User: An aspartate sits in a loop of this site, between an arginine-bearing helix and a strand with an exposed phenylalanine. The target is a SPOR domain-containing protein from Halomonas, and the binder is an antibody Fv.

Target sequence: GRPAEGRPIYLQIAALGSAESAQALKARLQAELSHPVRVEAATGMHRVQVGPLAHAGQVDPVRDELRRAGFDQAFIVNGAP

Starting design: VH: QVQLVQSGAEVKKPGSSVKVSCKASGGTIYDSRVSWVRQAPGQGLEWMGWILQASGLINYAQKFQGRVIITADESSNTAYMELNSLKSEDTAVYYCAKSPDYDDSSSYDYSTNAFDIWGQGTMVTVSS VL: DIVLTQTPLSLPVSLGDQASISCRSSQSFENEYDNILLHWYLQKPGQSPKLLIYKVSNRASGVPDRFSGSGSGTDFTLKISRVEAEDLGVYFCSQFGFDMIYTFGAGTKLELK

Predicted starting complex, target first:
Amino acid sequence: GRPAEGRPIYLQIAALGSAESAQALKARLQAELSHPVRVEAATGMHRVQVGPLAHAGQVDPVRDELRRAGFDQAFIVNGAP
Amino acid sequence: QVQLVQSGAEVKKPGSSVKVSCKASGGTIYDSRVSWVRQAPGQGLEWMGWILQASGLINYAQKFQGRVIITADESSNTAYMELNSLKSEDTAVYYCAKSPDYDDSSSYDYSTNAFDIWGQGTMVTVSS
Amino acid sequence: DIVLTQTPLSLPVSLGDQASISCRSSQSFENEYDNILLHWYLQKPGQSPKLLIYKVSNRASGVPDRFSGSGSGTDFTLKISRVEAEDLGVYFCSQFGFDMIYTFGAGTKLELK
């Protein structure tokens, strides 16, 4: 089987109307977090996402870290590699 | 238990601005998502935007982008909503509402984002 | 943007009736790791809205068990097993969506026949 072909997991923590605001948030968080932070633009929104996570078991611990950093919601997004 | 108390009713002319305050007591709103929701007479609820002070994030409904400014002051435990370039269709009751404290391990999941506490509402009337 | 369509807009009942209110979302927001952030509020005349049900099926503190919420995908339902006078008012569904915005349904007025 090929179970490793699952989509990578990202946690979306913001969706902002300004590219400048999204890049500023990325830069701030990248200095604080051990996981990569990316900005994905779609439909006029700039989505700030943390990931990829190594596996689904990291979702809850990383969500807890993000919550303590002030992010009350971290939606799971399965992104393309 | 947090309570939200809003500033009093206002009568405004078209083209002017209004700034409504929402002061919290019984706990801080710094760790809560605070939203502004309005209701025109006889109409439904309309979300305007939110502020999440701890993360420094603010988001506005597209309809109000460019006209609404949402801010908060941690030292006074107060959130504000300013609506500019008022029109008669902006006549409404304006509510502030908060989601559960996302750093709280209470019975609410920090990810609910429901509005568990609402202010009493502020009537803003825009007439010539 | 997500659109929430409530039906019916007006629901006449007699006290003791079972009542059912529908909320349909224009977009499915369902995966095995995220909760569906669909909520129900009751607004009585002259009052602020009050949280009734959060995350589809969870009753807020103090809400009687005659209220239940259910649904998945795009279709959600609020049921009242036996309507009491204190249940009259306007019911709103709301959703906190993927783009971090809130949307409300238009409301369902529960009123006496």

How do they meet?

Advisor: All structures and effects here come from computation, not experiment. H: and L: mark the binder's heavy and light chains, target residues have no prefix, and numbering is sequential along each chain.

That aspartate, Asp72, forms a salt bridge with H:Arg33. Nearby, H:Tyr102 and H:Tyr110 lie against Arg67, and H:Leu57 meets Leu25 and Phe71. The light chain surrounds the exposed Phe75, with salt bridges from L:Asp34 to Arg63 and from L:Asp99 to Arg47. Each trial is compared with the reference, the best design so far.

User: The first trial makes H:Ser55 to Glu, L:Asp34 to Glu and L:Phe96 to Lys. What happens?

Advisor: It is predicted to bind far worse. In the reference, H:Ser55 sits against Gly70 and Phe71, L:Asp34 reaches both Arg63 and the Ile76 backbone, and L:Phe96 touches Gln73 and Phe75. The variant has no reliable pose. Longer acids may fit poorly, and lysine puts charge beside an aromatic ring, but these effects cannot be separated.

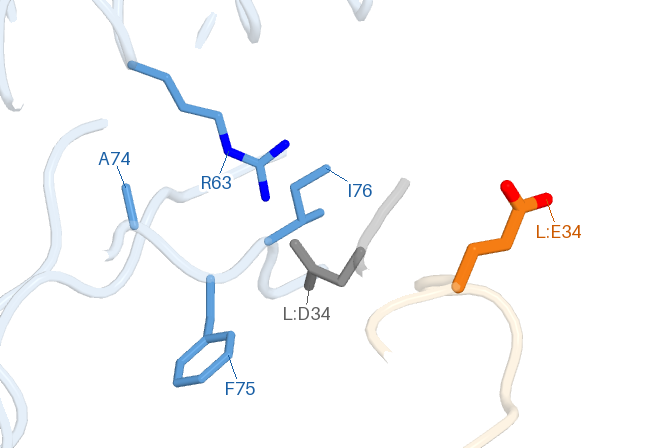
L:Asp34 to Glu, laid onto the earlier pose, with the old side chain gray, the new one orange, and target Arg63, Phe75 and Ile76 blue. Each close-up shows one of several predicted models, with close polar atoms joined by dashes; the text follows the consensus of the predictions, so the two can differ.

User: What about H:Ser105 to Glu, H:Ser111 to Gln and L:Glu32 to Ser?

Advisor: This variant is predicted to bind better and becomes the reference. H:Ser105 has no lasting contact, whereas glutamate forms a salt bridge with Arg67. H:Ser111 only grazes Asp72 and Gln73, while the glutamine hydrogen-bonds to Gln73 through its backbone. Neither residue at L:32 engages the target. The new polar contacts plausibly explain the gain, though no replacement is tested alone.

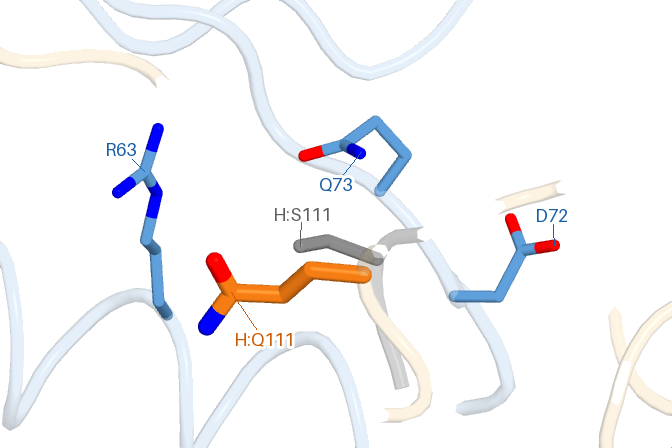
H:Ser111 to Gln, with target Arg63, Asp72 and Gln73.

User: How do H:Leu57 to Ile, H:Tyr102 to Asn and L:Leu37 to Val fare?

Advisor: Predicted binding is much worse, so they are dropped. Isoleucine still meets Leu25 and Phe71. Asparagine hydrogen-bonds to the Arg67 backbone but gives up tyrosine's contact with Gly70, and the shorter valine no longer reaches Phe75. Elsewhere, H:Asp103 loses its salt bridge to Arg67 and H:Asn113 its hydrogen bond to Asp72. Thinner packing in both chains may be the cause.

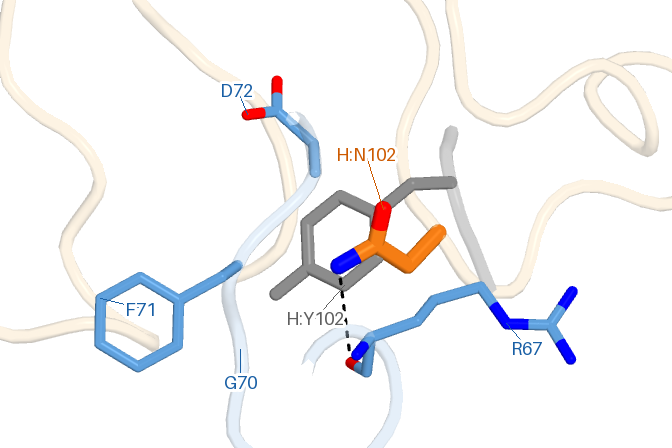
H:Tyr102 to Asn, with target Arg67, Gly70, Phe71 and Asp72.

User: And L:Ala60 to Phe with L:Phe98 to Glu?

Advisor: The design is predicted to bind better, and both replacements carry forward. L:60 makes no stable contact before or after. Glutamate at L:98 keeps the backbone hydrogen bond to Gln12 and the packing against Phe75 and Val77, so a ring seems unnecessary there. H:Ala54 gains contact with Gly70, while some contacts disappear, including the H:Asp103 salt bridge. These changes do not clearly explain the gain.

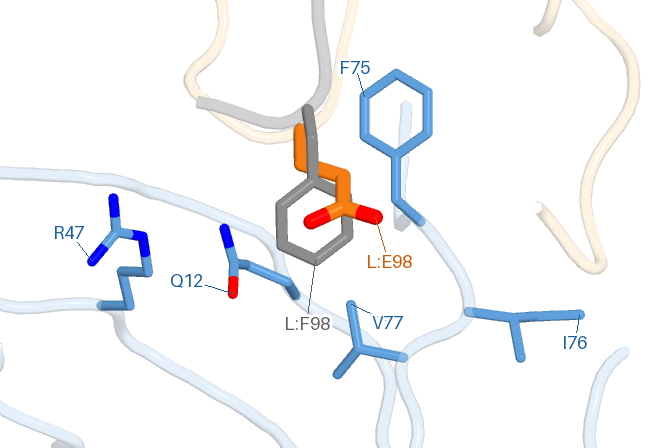
L:Phe98 to Glu, with target Gln12, Arg47, Phe75 and Val77.

User: What comes of H:Ser55 to Tyr and L:Gly97 to Met?

Advisor: With this pair the antibody is predicted to bind far worse, and the reference stands. H:Ser55 rests against Phe71 with its backbone hydrogen-bonded to Arg28, and L:Gly97 just brushes Phe75. The variant cannot be placed with confidence. Both replacements add considerable bulk, so crowding is a reasonable guess.

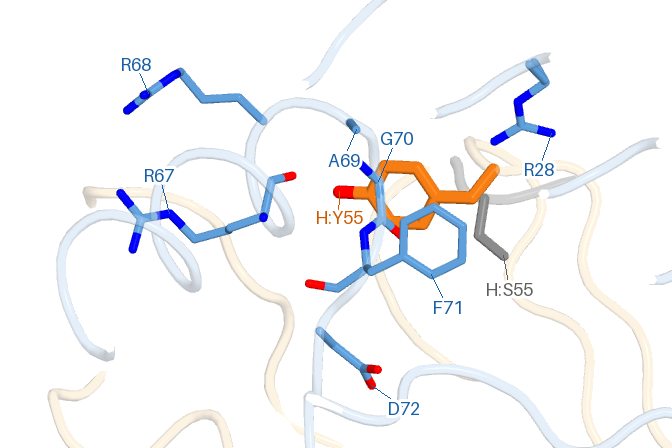
H:Ser55 to Tyr, laid onto the earlier pose, with target Arg28, Gly70 and Phe71.

User: Next are H:Gly56 to Glu, H:Tyr110 to Asn and H:Asn113 to Thr. What is the result?

Advisor: Much worse binding is predicted, and none is kept. Glutamate turns a glancing contact with Arg28 into a salt bridge. However, H:110 loses its packing against Arg67, and threonine touches Gln73 without the hydrogen bonds that H:Asn113 makes to Asp72 and Gln73. The binder shifts, and L:Asp34 leaves Ile76. The new charge pair apparently cannot offset these losses.

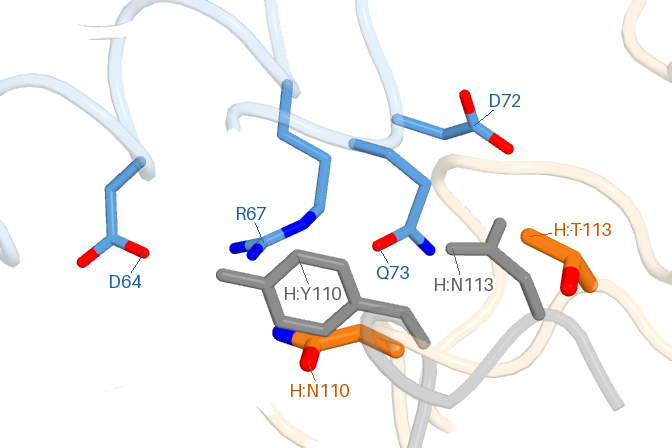
H:Asn113 to Thr and H:Tyr110 to Asn, with target Arg67, Asp72 and Gln73.

User: What does H:Arg33 to Asn do alone?

Advisor: That variant is predicted to bind far worse, so arginine stays. The short, neutral asparagine gives up the Asp72 salt bridge and hydrogen-bonds to Gln73 instead. The pose moves, bringing H:Asp101 near the like-charged Asp72, while H:Tyr110, H:Gln111 and H:Asn113 lose contacts. This suggests that the arginine both balances Asp72 and holds the heavy chain in register.

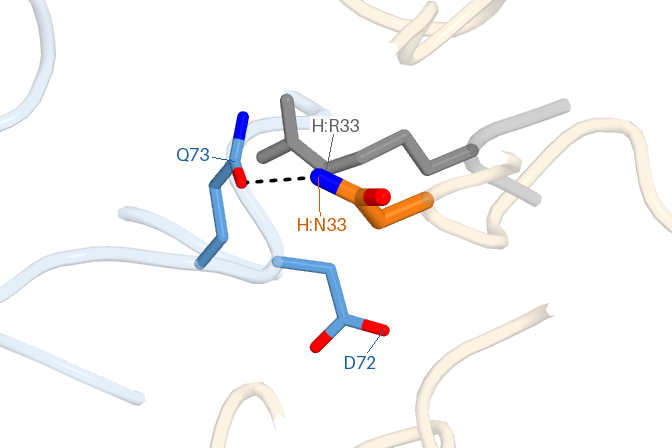
H:Arg33 to Asn, with target Asp72 and Gln73.

User: How about H:Tyr102 to Phe, H:Tyr110 to Ser and L:Asp34 to Gly?

Advisor: The combination is predicted to bind much worse and is set aside. In a shifted pose, the H:102 ring meets Gly70 and Asp72 instead of Arg67, and serine at H:110 also leaves Arg67. Glycine loses the Arg63 salt bridge and the hold on Ile76. Trimming these two side chains could be costly, but this trial cannot apportion the loss.

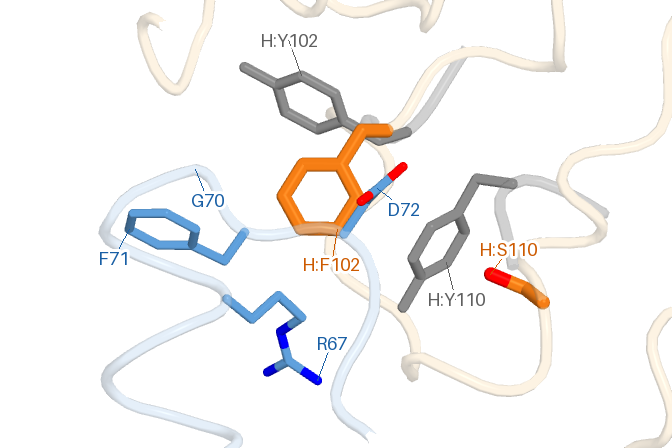
H:Tyr102 to Phe and H:Tyr110 to Ser, with the old binder laid onto the new pose beside target Arg67, Gly70 and Asp72.

User: And L:Asp34 to Leu with L:Gly97 to Met?

Advisor: The prediction is for far worse binding, leaving the reference unchanged. No dependable pose emerges. Leucine cannot reproduce aspartate's salt bridge to Arg63 or its hydrogen bond to the Ile76 backbone, and methionine may crowd Phe75 where glycine only skims it. Both trials containing this methionine fare badly, though neither isolates it.

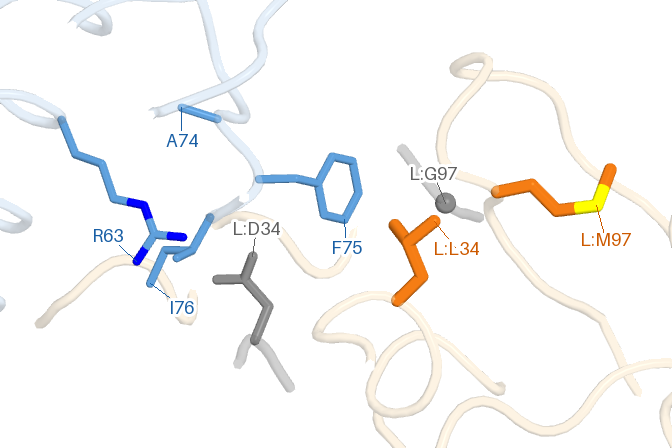
L:Asp34 to Leu and L:Gly97 to Met, laid onto the earlier pose, with target Arg63, Phe75 and Ile76.

User: What follows from H:Leu52 to Tyr and L:Tyr33 to Phe?

Advisor: This design is predicted to bind far worse, and neither replacement is retained. Locally, both add contact: tyrosine presses against Asp72, which leucine only grazes, and phenylalanine keeps Ile76 while reaching Arg2 and Pro3. Yet the binder moves, separating H:Ala54 from Gly70 and H:Tyr110 from Arg67 and breaking the H:Gln111 hydrogen bond to Gln73. The local gains seem to cost the wider fit.

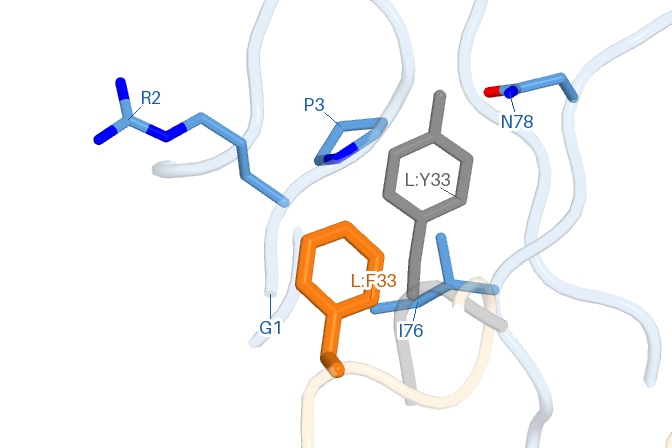
L:Tyr33 to Phe, with target Arg2, Pro3 and Ile76.

User: What is the effect of H:Leu57 to Gly?

Advisor: Binding is predicted to be much worse, so leucine remains. It covers the hydrophobic patch formed by Leu25 and Phe71, and the glycine variant has no trustworthy pose. Removing the side chain probably leaves that patch uncovered and may also loosen the binder's loop.

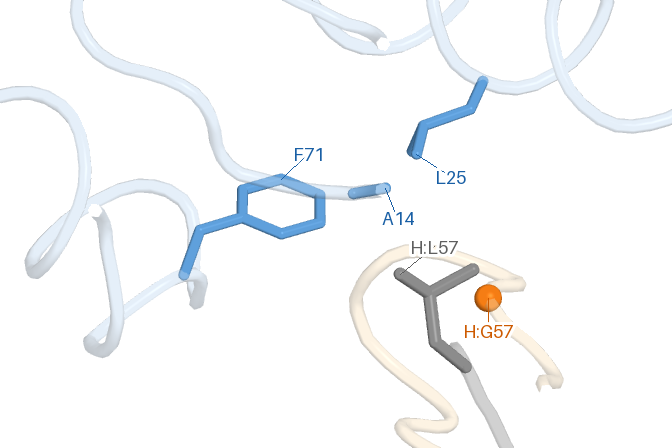
H:Leu57 to Gly, with target Ala14, Leu25 and Phe71.

User: How do L:Phe96 to Trp and L:Glu98 to Leu turn out?

Advisor: They give far worse predicted binding and are discarded. Both reference residues touch Phe75, and L:Glu98 also meets Val77 and Gln12. The variant's placement is uncertain. Tryptophan may be too large here, or leucine may suit the loop less well than glutamate does.

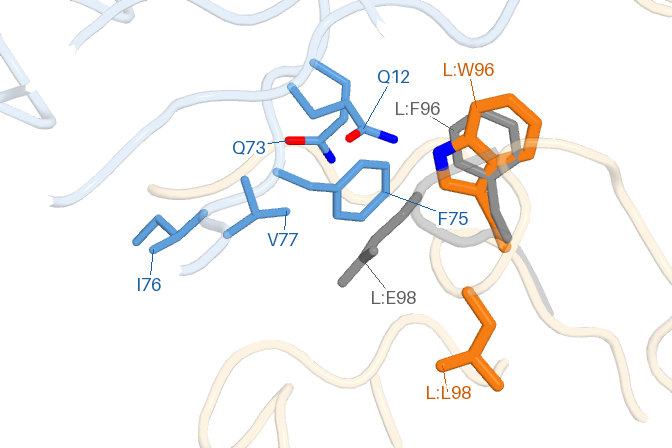
L:Glu98 to Leu and L:Phe96 to Trp, laid onto the earlier pose, with target Gln12, Phe75 and Val77.

User: What does H:Tyr102 to Phe do alone?

Advisor: The variant is predicted to bind better and takes over as the reference. Tyrosine in the outgoing reference lies only against Arg67, while phenylalanine spans Arg67, Gly70 and Asp72. Losing the hydroxyl may let the ring settle closer to the target's loop. The earlier loss involving this replacement therefore probably depends on its companions at H:110 and L:34.

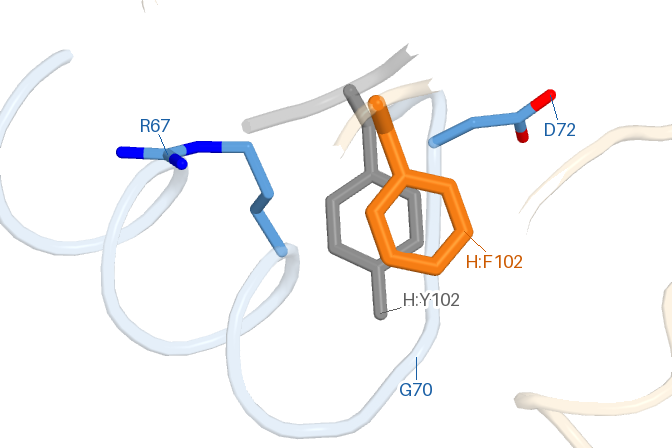
H:Tyr102 to Phe, with target Arg67, Gly70 and Asp72.

User: And L:Tyr33 to Met?

Advisor: Far worse binding is predicted, and tyrosine is kept. In this reference it only brushes Gly1, and methionine makes no lasting contact, so the contacts do not explain so large a loss. The tyrosine might support the shape of its own loop.

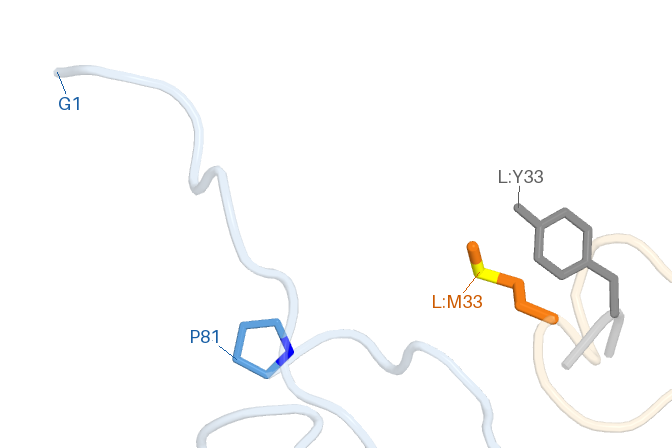
L:Tyr33 to Met, with target Gly1 and Pro81.

User: What about H:Phe102 to Arg, L:Ser32 to Asp and L:Gly97 to Arg?

Advisor: This one is predicted to bind worse, so the reference holds. Arginine at H:102 touches Arg67 and hydrogen-bonds to its backbone, but loses the ring's contacts with Gly70 and Asp72. L:32 remains unengaged, and L:97 still only skims Phe75. Lost packing and positive charge beside Arg67 are possible causes, though the light-chain replacements may contribute.

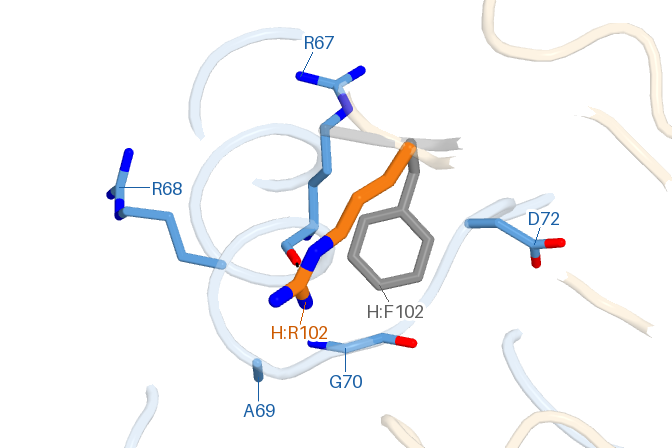
H:Phe102 to Arg, with target Arg67, Gly70 and Asp72.

User: Which design is best overall?

Advisor: The one carrying H:Tyr102 to Phe, H:Ser105 to Glu, H:Ser111 to Gln, L:Glu32 to Ser, L:Ala60 to Phe and L:Phe98 to Glu. It is predicted to bind far better than the start, with a confidently modelled interface.

Final design: VH: QVQLVQSGAEVKKPGSSVKVSCKASGGTIYDSRVSWVRQAPGQGLEWMGWILQASGLINYAQKFQGRVIITADESSNTAYMELNSLKSEDTAVYYCAKSPDFDDESSYDYQTNAFDIWGQGTMVTVSS VL: DIVLTQTPLSLPVSLGDQASISCRSSQSFENSYDNILLHWYLQKPGQSPKLLIYKVSNRFSGVPDRFSGSGSGTDFTLKISRVEAEDLGVYFCSQFGEDMIYTFGAGTKLELK

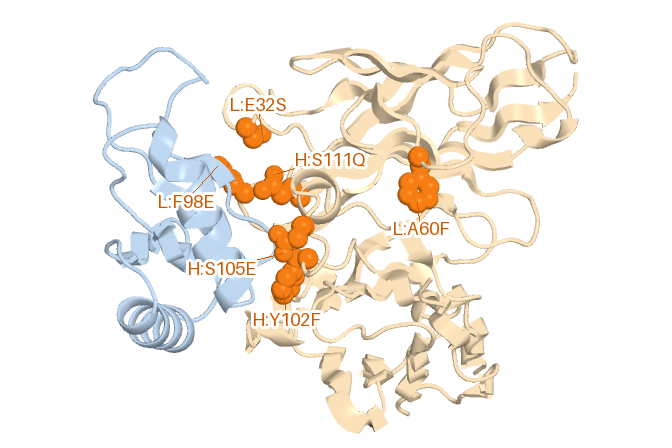
The whole final complex, with the target pale blue, the binder pale orange and side chains that differ from the start as orange spheres.

User: So what does this target want from a binder?

Advisor: From single replacements, the predictions favor a positive arginine at H:33 opposite Asp72, a hydrophobic leucine at H:57 over Leu25 and Phe71, and phenylalanine at H:102 across Arg67, Gly70 and Asp72. They also favor keeping L:Tyr33, for unclear reasons.

With less certainty, since the replacements come in groups, they favor an acid at H:105 and a ring at H:110 beside Arg67, with H:Gln111 and H:Asn113 hydrogen-bonding to the Asp72 and Gln73 loop. On the light chain they favor L:Leu37, L:Phe96 and L:Glu98 around Phe75, plus L:Asp34, although its final contact is only packing against Ile76. L:Asp99 and L:Met100 also carry the interface, at Arg47 and Phe75 respectively, but are untested.

The predictions caution against enlarging H:Ser55 or L:Gly97, shortening side chains that cover hydrophobic patches, and adding a local contact at the expense of the arrangement around Asp72.